Client: My target is the bacterial sulfurtransferase complex subunit TusB: MSNLYLVDKIYGQNGLKIAQSDPDAKVVLIQDGVYLDASALAAKGAKVYAVAPDVERRGLSGKLSGSVEIIDYDQLVDLIVANKVINFA

My starting design is a 92-residue minibinder: SLERIRKRKLKKVLRAVSDYIERYGPDTIFFEGEISPDGILYYIVRFDDAVIGEVVQVAVVPDPEDKEDSDVEELRRLLEELARRKLAYLAQ

Predicted complex (target, then binder):
């Protein structure tokens, strides 16, 4: 079981900072968190996701790093129930 | 199965909270998994609106007898009330 960091903009930088010290971190960018730069985490091999509706509503389709996986709500639910959720939203 | 019900309810909750945040601004949502005395995994969902100092909390329990998803409907009702309070606050 890994930690799943839910990251929104307001507290999300703290979440990204903490996730850097977690070798099994999974990070989901939600809401305005999709604007945050998680490239350093992805470069270290962390799994980074962004929620498709949040990306689309902000006009960011196709503009996020290729290392960020775009997921729908069904995939997000699967992540939530399979991991320990750490809230930075 | 209970797993399917749990996932369906969580998806509805995520959509409702996301719609609220998009309309009324960034706020805090928490998900915490709990095990009932019967060994059933359920989620406590808490939404904090720091602007108006309000907290909404709902237990999202998989219940095959509750075909109406009454826990999700209660969350929607609470978010609608919170929206009215936030609009009134912002208008002053």
């Amino acid at each position: 079981m890994s930690n799943l960091y839910l990251v929104d903009k307001i507290y999300g930088q703290n979440g990204l900072k903490i996730a850097q010290s977690d070798p099994d971190a999974k990070v989901v960018l939600i809401q305005d968190g999709v604007y945050l730069d998680a490239s350093a985490l992805a470069a270290k091999g962390a799994k980074v996701y962004a929620v498709a509706p949040d990306v689309e509503r902000r006009g960011l389709s196709g503009k996020l790093s290729g290392s960020v996986e775009i997921i729908d709500y069904d995939q997000l639910v699967d992540l939530i129930v399979a991991n320990k959720v750490i809230n930075f939203a | 199965s209970l797993e399917r019900i749990r996932k369906r309810k969580l998806k509805k909750v995520l959509r409702a909270v996301s719609d609220y945040i998009e309309r009324y601004g960034p706020d805090t949502i928490f998900f915490e998994g709990e095990i009932s005395p019967d060994g059933i995994l359920y989620y406590i969902v808490r939404f904090d609106d720091a602007v108006i100092g309000e907290v909404v909390q709902v237990a999202v329990v998989p219940d095959p007898e509750d075909k109406e998803d009454s826990d999700v409907e209660e969350l929607r009702r609470l978010l609608e009330e919170l929206a009215r309070r936030k609009l009134a606050y912002l208008a002053q």

How does it sit?

Consultant: The structures and effects on binding here are all computed, reflecting a prediction model's judgement of the interface rather than any measurement.

The binder's first helix lays Leu10 against target Val77, and Leu14 against target Tyr73 and Leu76. Alongside, its Lys7 and Lys11 form salt bridges with target Asp78 and Asp74, while the helix's far end meets target Gln31, Arg57 and Arg58. From the binder's strands, Phe31 makes a backbone hydrogen bond to target Asn87, and Tyr43 bonds to the backbone of target Ile80.

Client: Binder Asp27 grazes target Asp8 and Ala89, and binder Asp48 has no lasting contact. With alanine in place of Asp27 and arginine in place of Asp48, would binding suffer?

Consultant: No, predicted binding actually improves, making this the running best. Ala27 skims target Asp8, Arg48 skims target Tyr11, and binder Arg6 and Lys7 settle against target Val81. Binder Glu22 loses its salt bridge to target Arg58 but escapes the like charge of target Asp54. Less repulsion between acids may explain the gain, though neither change can be credited alone.

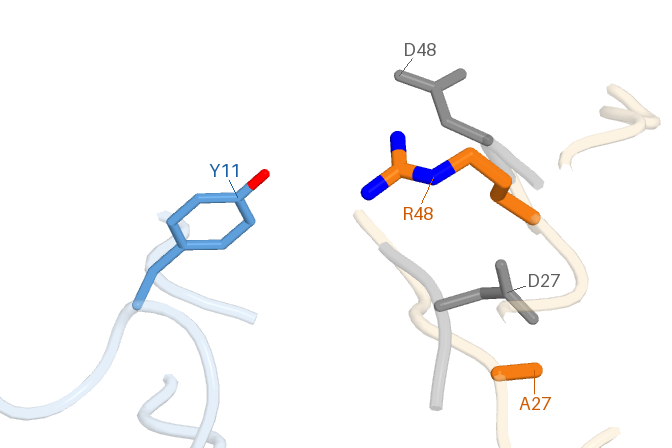
Alanine in place of Asp27 and arginine in place of Asp48, with old side chains gray, new ones orange and target Tyr11 blue. Here and below, any dashes link polar atoms that lie close in one sampled model; the description keeps to bonds found in a majority of the models.

Client: Binder Ile29 brushes target Ile30, Asn87 and Ala89, while Phe31 lies against target Leu6 and Ile80 and bonds to Asn87. Is the variant with alanine in place of Ile29 and tyrosine in place of Phe31 a stronger binder than the running best?

Consultant: No, it is predicted to be equivalent, and is not kept. Tyr31 still meets target Leu6 but loses the other two contacts. Gains elsewhere, including binder Leu14 reaching target Ile80, may compensate.

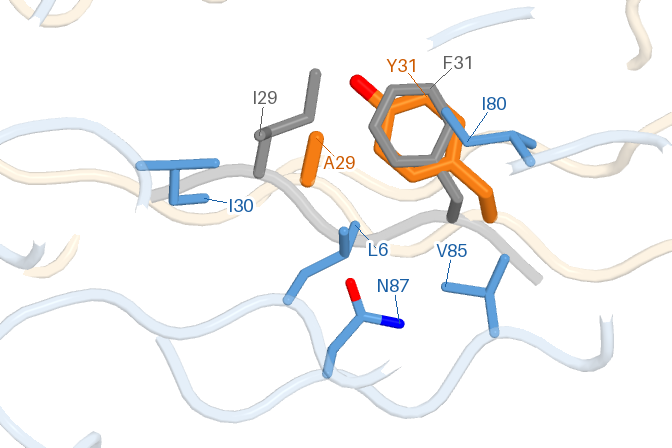
Tyrosine in place of Phe31 and alanine in place of Ile29, with target Leu6, Ile30, Ile80, Val85 and Asn87.

Client: Binder Leu41 only just reaches target Val81. Does glutamine in place of Leu41 favour binding or disfavour it?

Consultant: Neither, the prediction suggests, so leucine stays. Glutamine makes the same glancing contact, probably too marginal for polarity to matter.

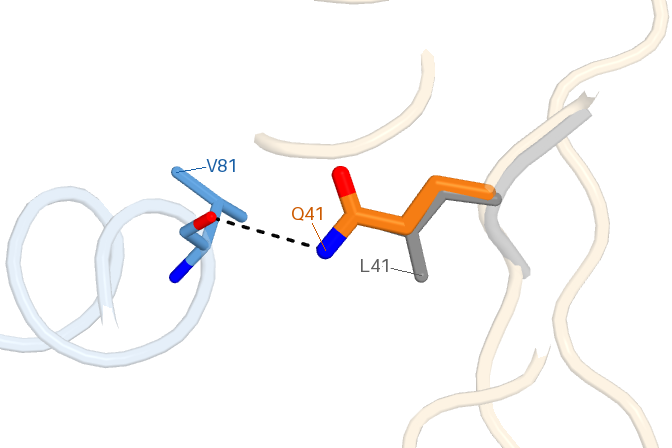
Glutamine in place of Leu41, with target Val81.

Client: Binder Leu10 rests on target Val77, and Arg15 on target Tyr73. With arginine in place of Leu10 and isoleucine in place of Arg15, would binding suffer?

Consultant: Yes, predicted binding suffers badly, and both are dropped. The binder can no longer be placed reliably. A charge against hydrophobic target Val77 is a plausible cause, but either change could be responsible.

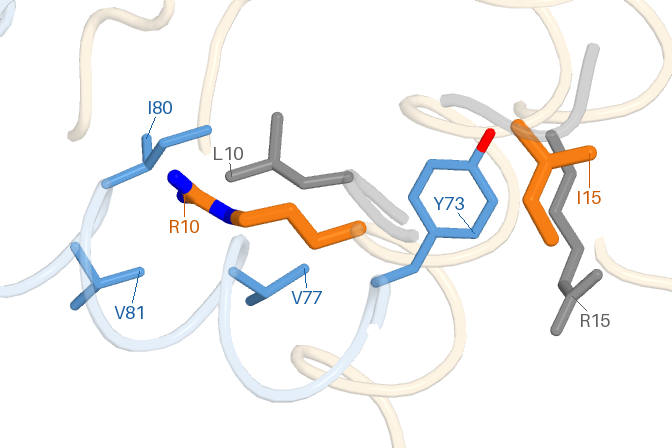
Arginine in place of Leu10 and isoleucine in place of Arg15, with target Tyr73, Val77, Ile80 and Val81.

Client: Binder Leu14 nestles against target Tyr73 and Leu76. Does arginine in place of Leu14 make a stronger binder than the running best?

Consultant: No, a far weaker one in the prediction, so leucine stays. No trustworthy arrangement emerges. Burying a charge on this hydrophobic surface would probably strip away its water with little in return.

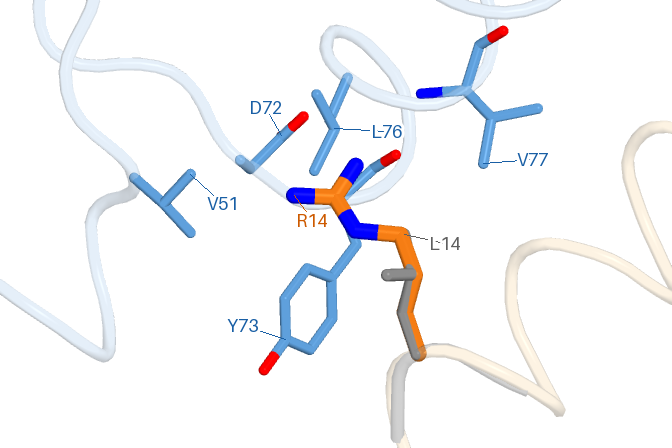
Arginine in place of Leu14, laid onto the earlier design's pose, with target Val51, Asp72, Tyr73, Leu76 and Val77.

Client: At that same contact with target Tyr73 and Leu76, does lysine in place of Leu14 favour binding or disfavour it?

Consultant: It strongly disfavours modelled binding and is set aside, its placement again uncertain. Lysine is slimmer than arginine but also positive, which supports the inference that this site needs a nonpolar side chain.

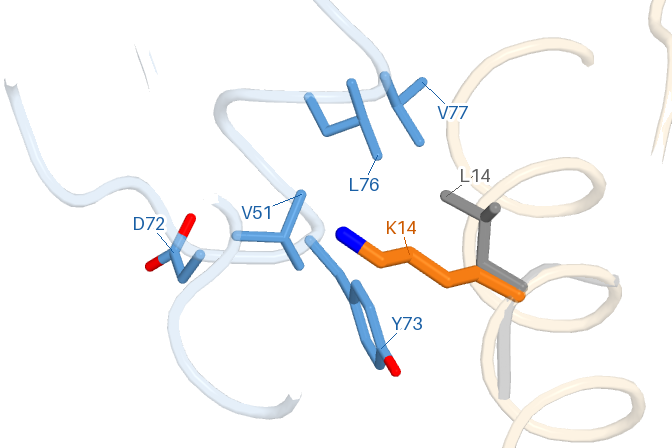
Lysine in place of Leu14, superimposed on the earlier design's pose, with target Val51, Asp72, Tyr73, Leu76 and Val77.

Client: Binder Ile21 touches target Gln31, while Tyr43 leans on target Ile80 and bonds to its backbone. With histidine in place of Ile21 and methionine in place of Tyr43, would binding suffer?

Consultant: Yes, it is expected to suffer greatly, so neither is kept. There is no dependable structure to read. Methionine lacks tyrosine's hydrogen-bonding hydroxyl, which may matter, but histidine's share is unknown.

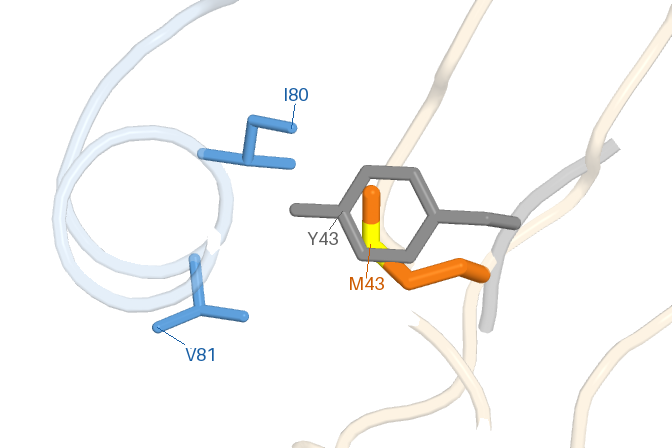
Methionine in place of Tyr43, with target Ile80 and Val81.

Client: Back at the contact with target Val77, is the variant with valine in place of Leu10 stronger than the running best?

Consultant: No, it is predicted to be much weaker, and leucine remains. The model cannot settle on a complex. Valine is hydrophobic too, so its shorter reach or poorer fit in a helix may be the trouble.

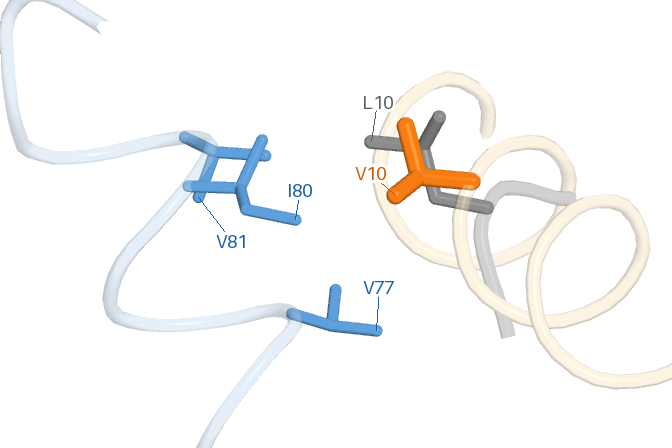
Valine in place of Leu10, with target Val77, Ile80 and Val81.

Client: Binder Arg6 lies against target Val81, and Arg15 against target Tyr73. Do phenylalanine in place of Arg6 and asparagine in place of Arg15 favour binding or disfavour it?

Consultant: They heavily disfavour computed binding and are discarded. No reliable contacts are available to explain it. Both variants replacing Arg15 fare badly, hinting that its long chain matters against target Tyr73, but neither isolates it.

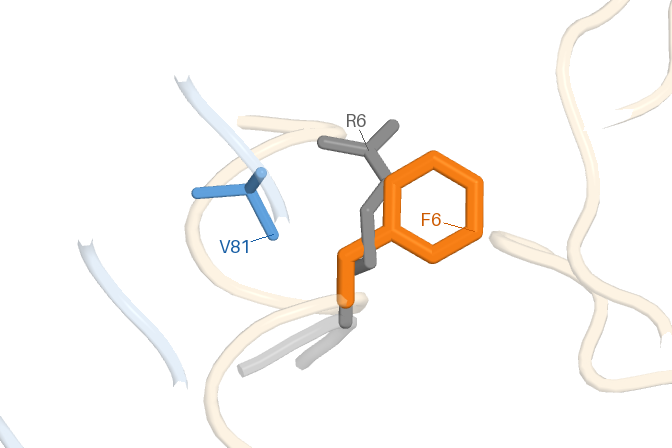
Phenylalanine in place of Arg6, with target Val81.

Client: Binder Phe30 sits against target Asn87 and Ala89. With glutamine in place of Phe30, would binding suffer?

Consultant: No, it is predicted to improve, and this becomes the running best. Gln30 keeps the contact with target Asn87 and adds a hydrogen bond to the backbone of target Ala89. An amide probably suits these polar groups better than a phenyl ring does.

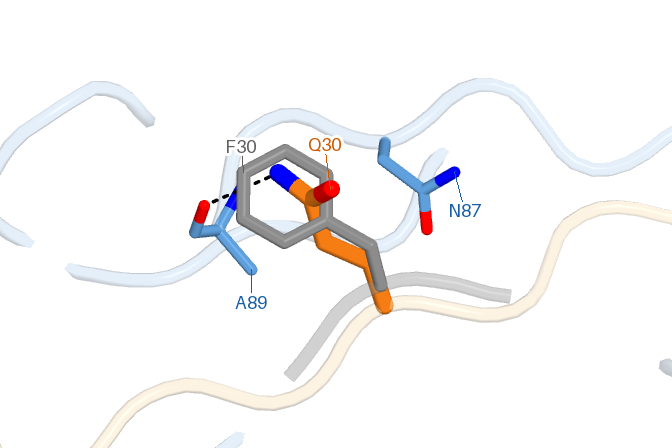
Glutamine in place of Phe30, with target Asn87 and Ala89.

Client: Binder Ile21 still touches target Gln31. Is the variant with valine in place of Ile21 stronger than the running best?

Consultant: Yes, far stronger by prediction, and it is carried forward. Val21 meets target Arg57 instead, binder Thr28 gains a hydrogen bond to target Asp8, and Gln30 closes against target Ala89. Trimming the side chain may let the neighbouring strand seat better.

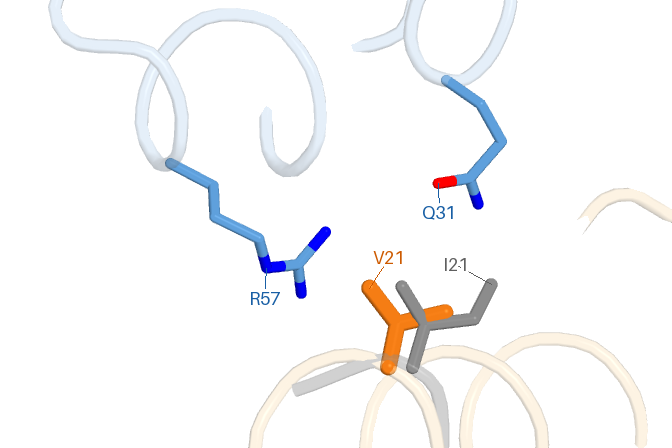
Valine in place of Ile21, with target Gln31 and Arg57.

Client: Binder Arg6 rests on target Val81. Does leucine in place of Arg6 favour binding or disfavour it?

Consultant: It favours predicted binding and joins the running best. The leucine only grazes target Val81, so the contacts do not explain the gain. Removing a charge from a very positive stretch of helix might help.

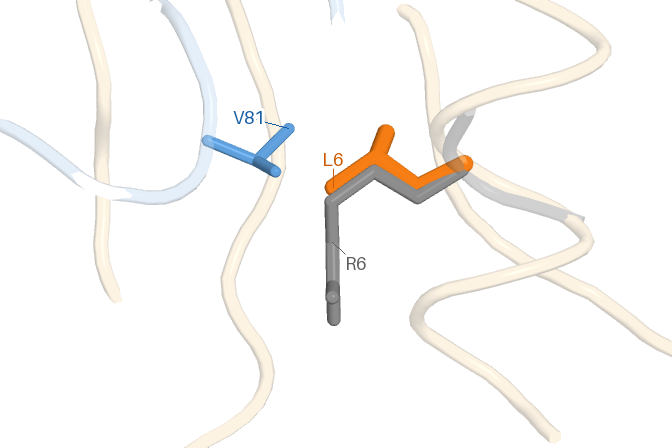
Leucine in place of Arg6, with target Val81.

Client: Binder Ala27 skims target Asp8 and Gln31, while Gln30 touches target Asn87 and Ala89, bonding to the latter's backbone. With leucine in place of Ala27 and methionine in place of Gln30, would binding suffer?

Consultant: Yes, modelled binding suffers, so the running best stands. Leu27 gains a backbone hydrogen bond to target Gln31, but Met30 retains only target Asn87, and binder Thr28 loses its bond to target Asp8. Those losses may outweigh the gain, though the two changes cannot be separated.

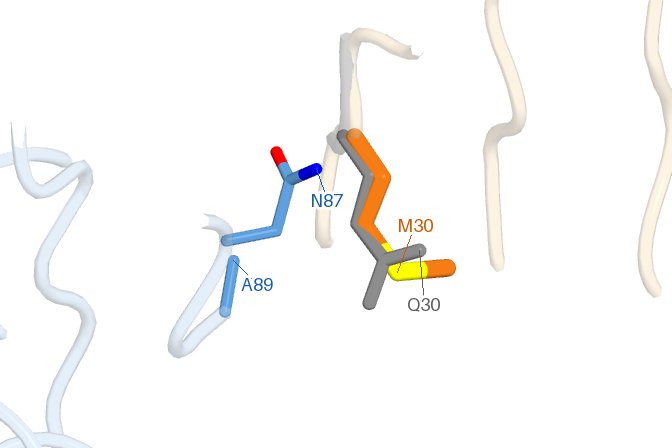
Methionine in place of Gln30, with target Asn87 and Ala89.

Client: Binder Lys7 pairs with target Asp78 and touches target Val81, and Leu10 covers target Val77. Is the variant with histidine in place of Lys7 and phenylalanine in place of Leu10 stronger than the running best?

Consultant: No, it is computed to be far weaker and goes no further. Its position on the target is unresolved. Mostly neutral histidine could forfeit the salt bridge, phenylalanine could crowd the interface, or both.

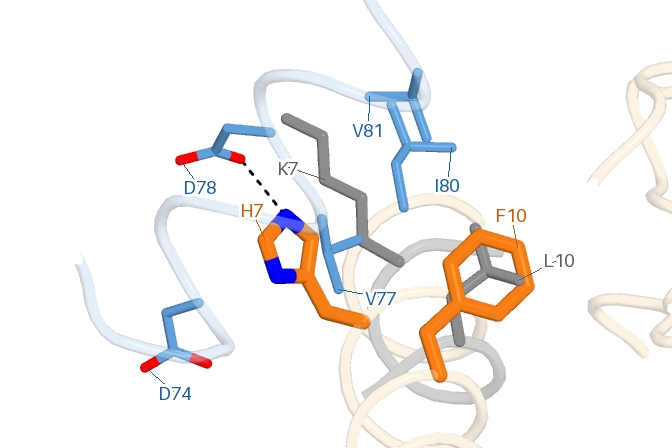
Histidine in place of Lys7 and phenylalanine in place of Leu10, with target Asp74, Val77, Asp78, Ile80 and Val81.

Client: Binder Val21 meets target Arg57, and Ala27 lightly brushes target Asp8 and Gln31. Do glutamine in place of Val21 and asparagine in place of Ala27 favour binding or disfavour it?

Consultant: Together they favour it in the prediction, giving a new running best. Gln21 stays against target Arg57 and hydrogen-bonds to target Arg58, while Asn27 bonds to target Gln31. These amide contacts seem to outweigh the bonds lost from binder Ser18 to target Tyr73 and from binder Thr28 to target Asp8.

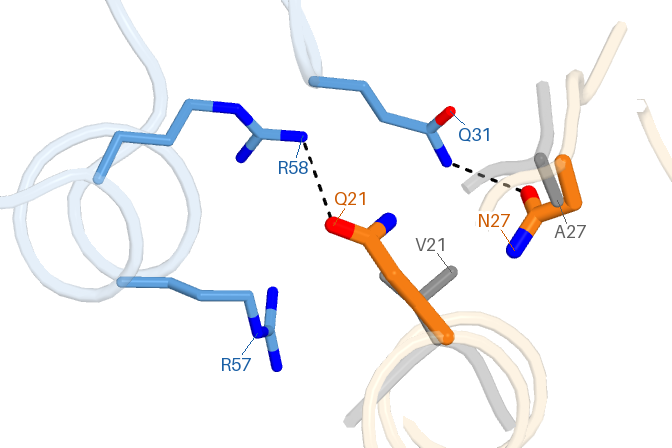
Glutamine in place of Val21 and asparagine in place of Ala27, with target Gln31, Arg57 and Arg58.

Client: Binder Leu14 contacts target Tyr73 and Leu76, and Gln30 engages target Asn87 and Ala89. With isoleucine in place of Leu14 and threonine in place of Gln30, would binding suffer?

Consultant: No, it is expected to hold steady, leaving the running best unchanged. Ile14 keeps both partners, consistent with a nonpolar site. Thr30 touches target Asn87 without the bond to target Ala89, perhaps offset by binder Ser18 regaining its bond to target Tyr73.

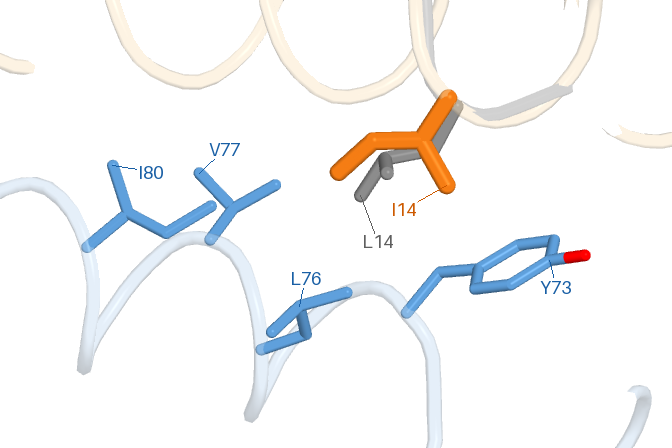
Isoleucine in place of Leu14, with target Tyr73, Leu76, Val77 and Ile80.

Client: Binder Ser18 hydrogen-bonds to target Arg57. Is the variant with tryptophan in place of Ser18 stronger than the running best?

Consultant: No, predicted binding is equivalent, so serine stays. Trp18 lies against target Pro53 and Arg57, with a backbone hydrogen bond to the latter. That arginine also gains a hydrogen bond with binder Gln21 and a salt bridge with binder Glu22. There seems to be room for bulk, but why the added contacts bring no benefit is unclear.

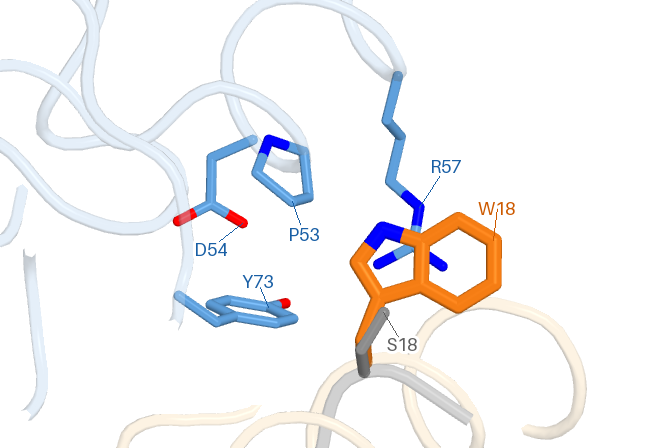
Tryptophan in place of Ser18, with target Pro53, Asp54, Arg57 and Tyr73.

Client: Binder Asn27 hydrogen-bonds to target Gln31. Does glycine in place of Asn27 favour binding or disfavour it?

Consultant: It disfavours predicted binding, so asparagine is retained. Gly27 scarcely reaches target Asp8 and Gln31, and binder Gln21 loses its bond to target Arg58. The missing amide probably matters, and glycine may also loosen the strand.

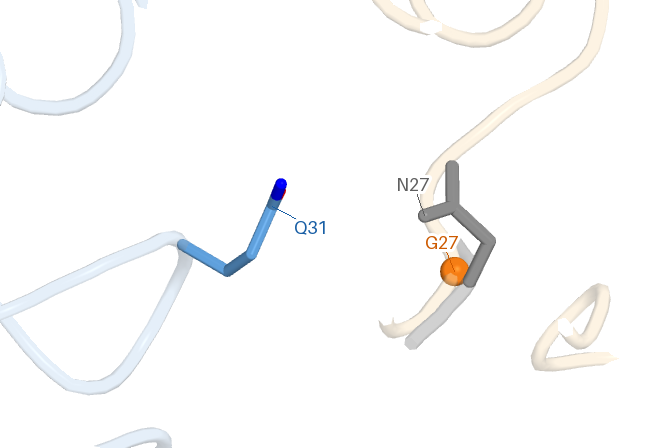
Glycine in place of Asn27, with target Gln31.

Client: Which design is best overall?

Consultant: The one combining Leu6, Gln21, Asn27, Gln30 and Arg48. It has a confidently modelled interface and is predicted to bind far better than the start. Its sequence is: SLERILKRKLKKVLRAVSDYQERYGPNTIQFEGEISPDGILYYIVRFRDAVIGEVVQVAVVPDPEDKEDSDVEELRRLLEELARRKLAYLAQ

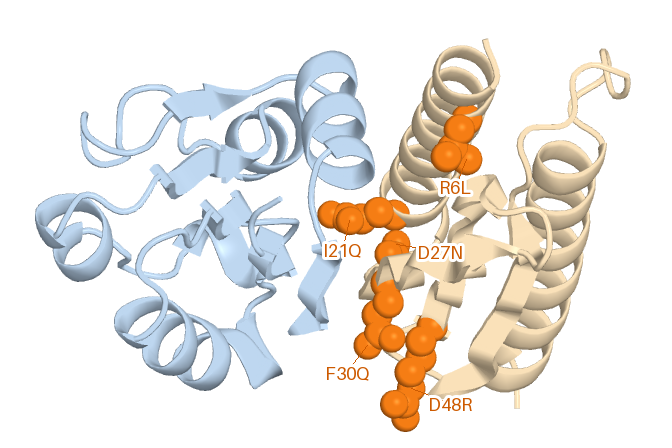
The whole final complex, with the target pale blue, the binder pale orange and side chains that differ from the start as orange spheres.

Client: What does this target want from a binder?

Consultant: The predictions favour an aliphatic face against the target helix running through Tyr73 to Val81: leucine at binder positions 6 and 10, and leucine or perhaps isoleucine at 14. Around it, the best design keeps Lys7 and Lys11 opposite target Asp78 and Asp74, Arg15 on target Tyr73, and aromatic Phe31 and Tyr43 against target Ile80, though no variant isolates their contributions.

At the polar edge, they favour amides: binder Gln21 for target Arg57 and Arg58, Asn27 for target Gln31, and Gln30 for target Asn87 and Ala89. Valine also serves far better than isoleucine at binder position 21, while 18 tolerates tryptophan and 41 glutamine.

They argue against positive charge at binder position 14, valine at 10 and glycine at 27. Less certainly, because the evidence comes from paired changes, they also discourage large or charged side chains at 10 and replacing Lys7, Arg15 or Tyr43.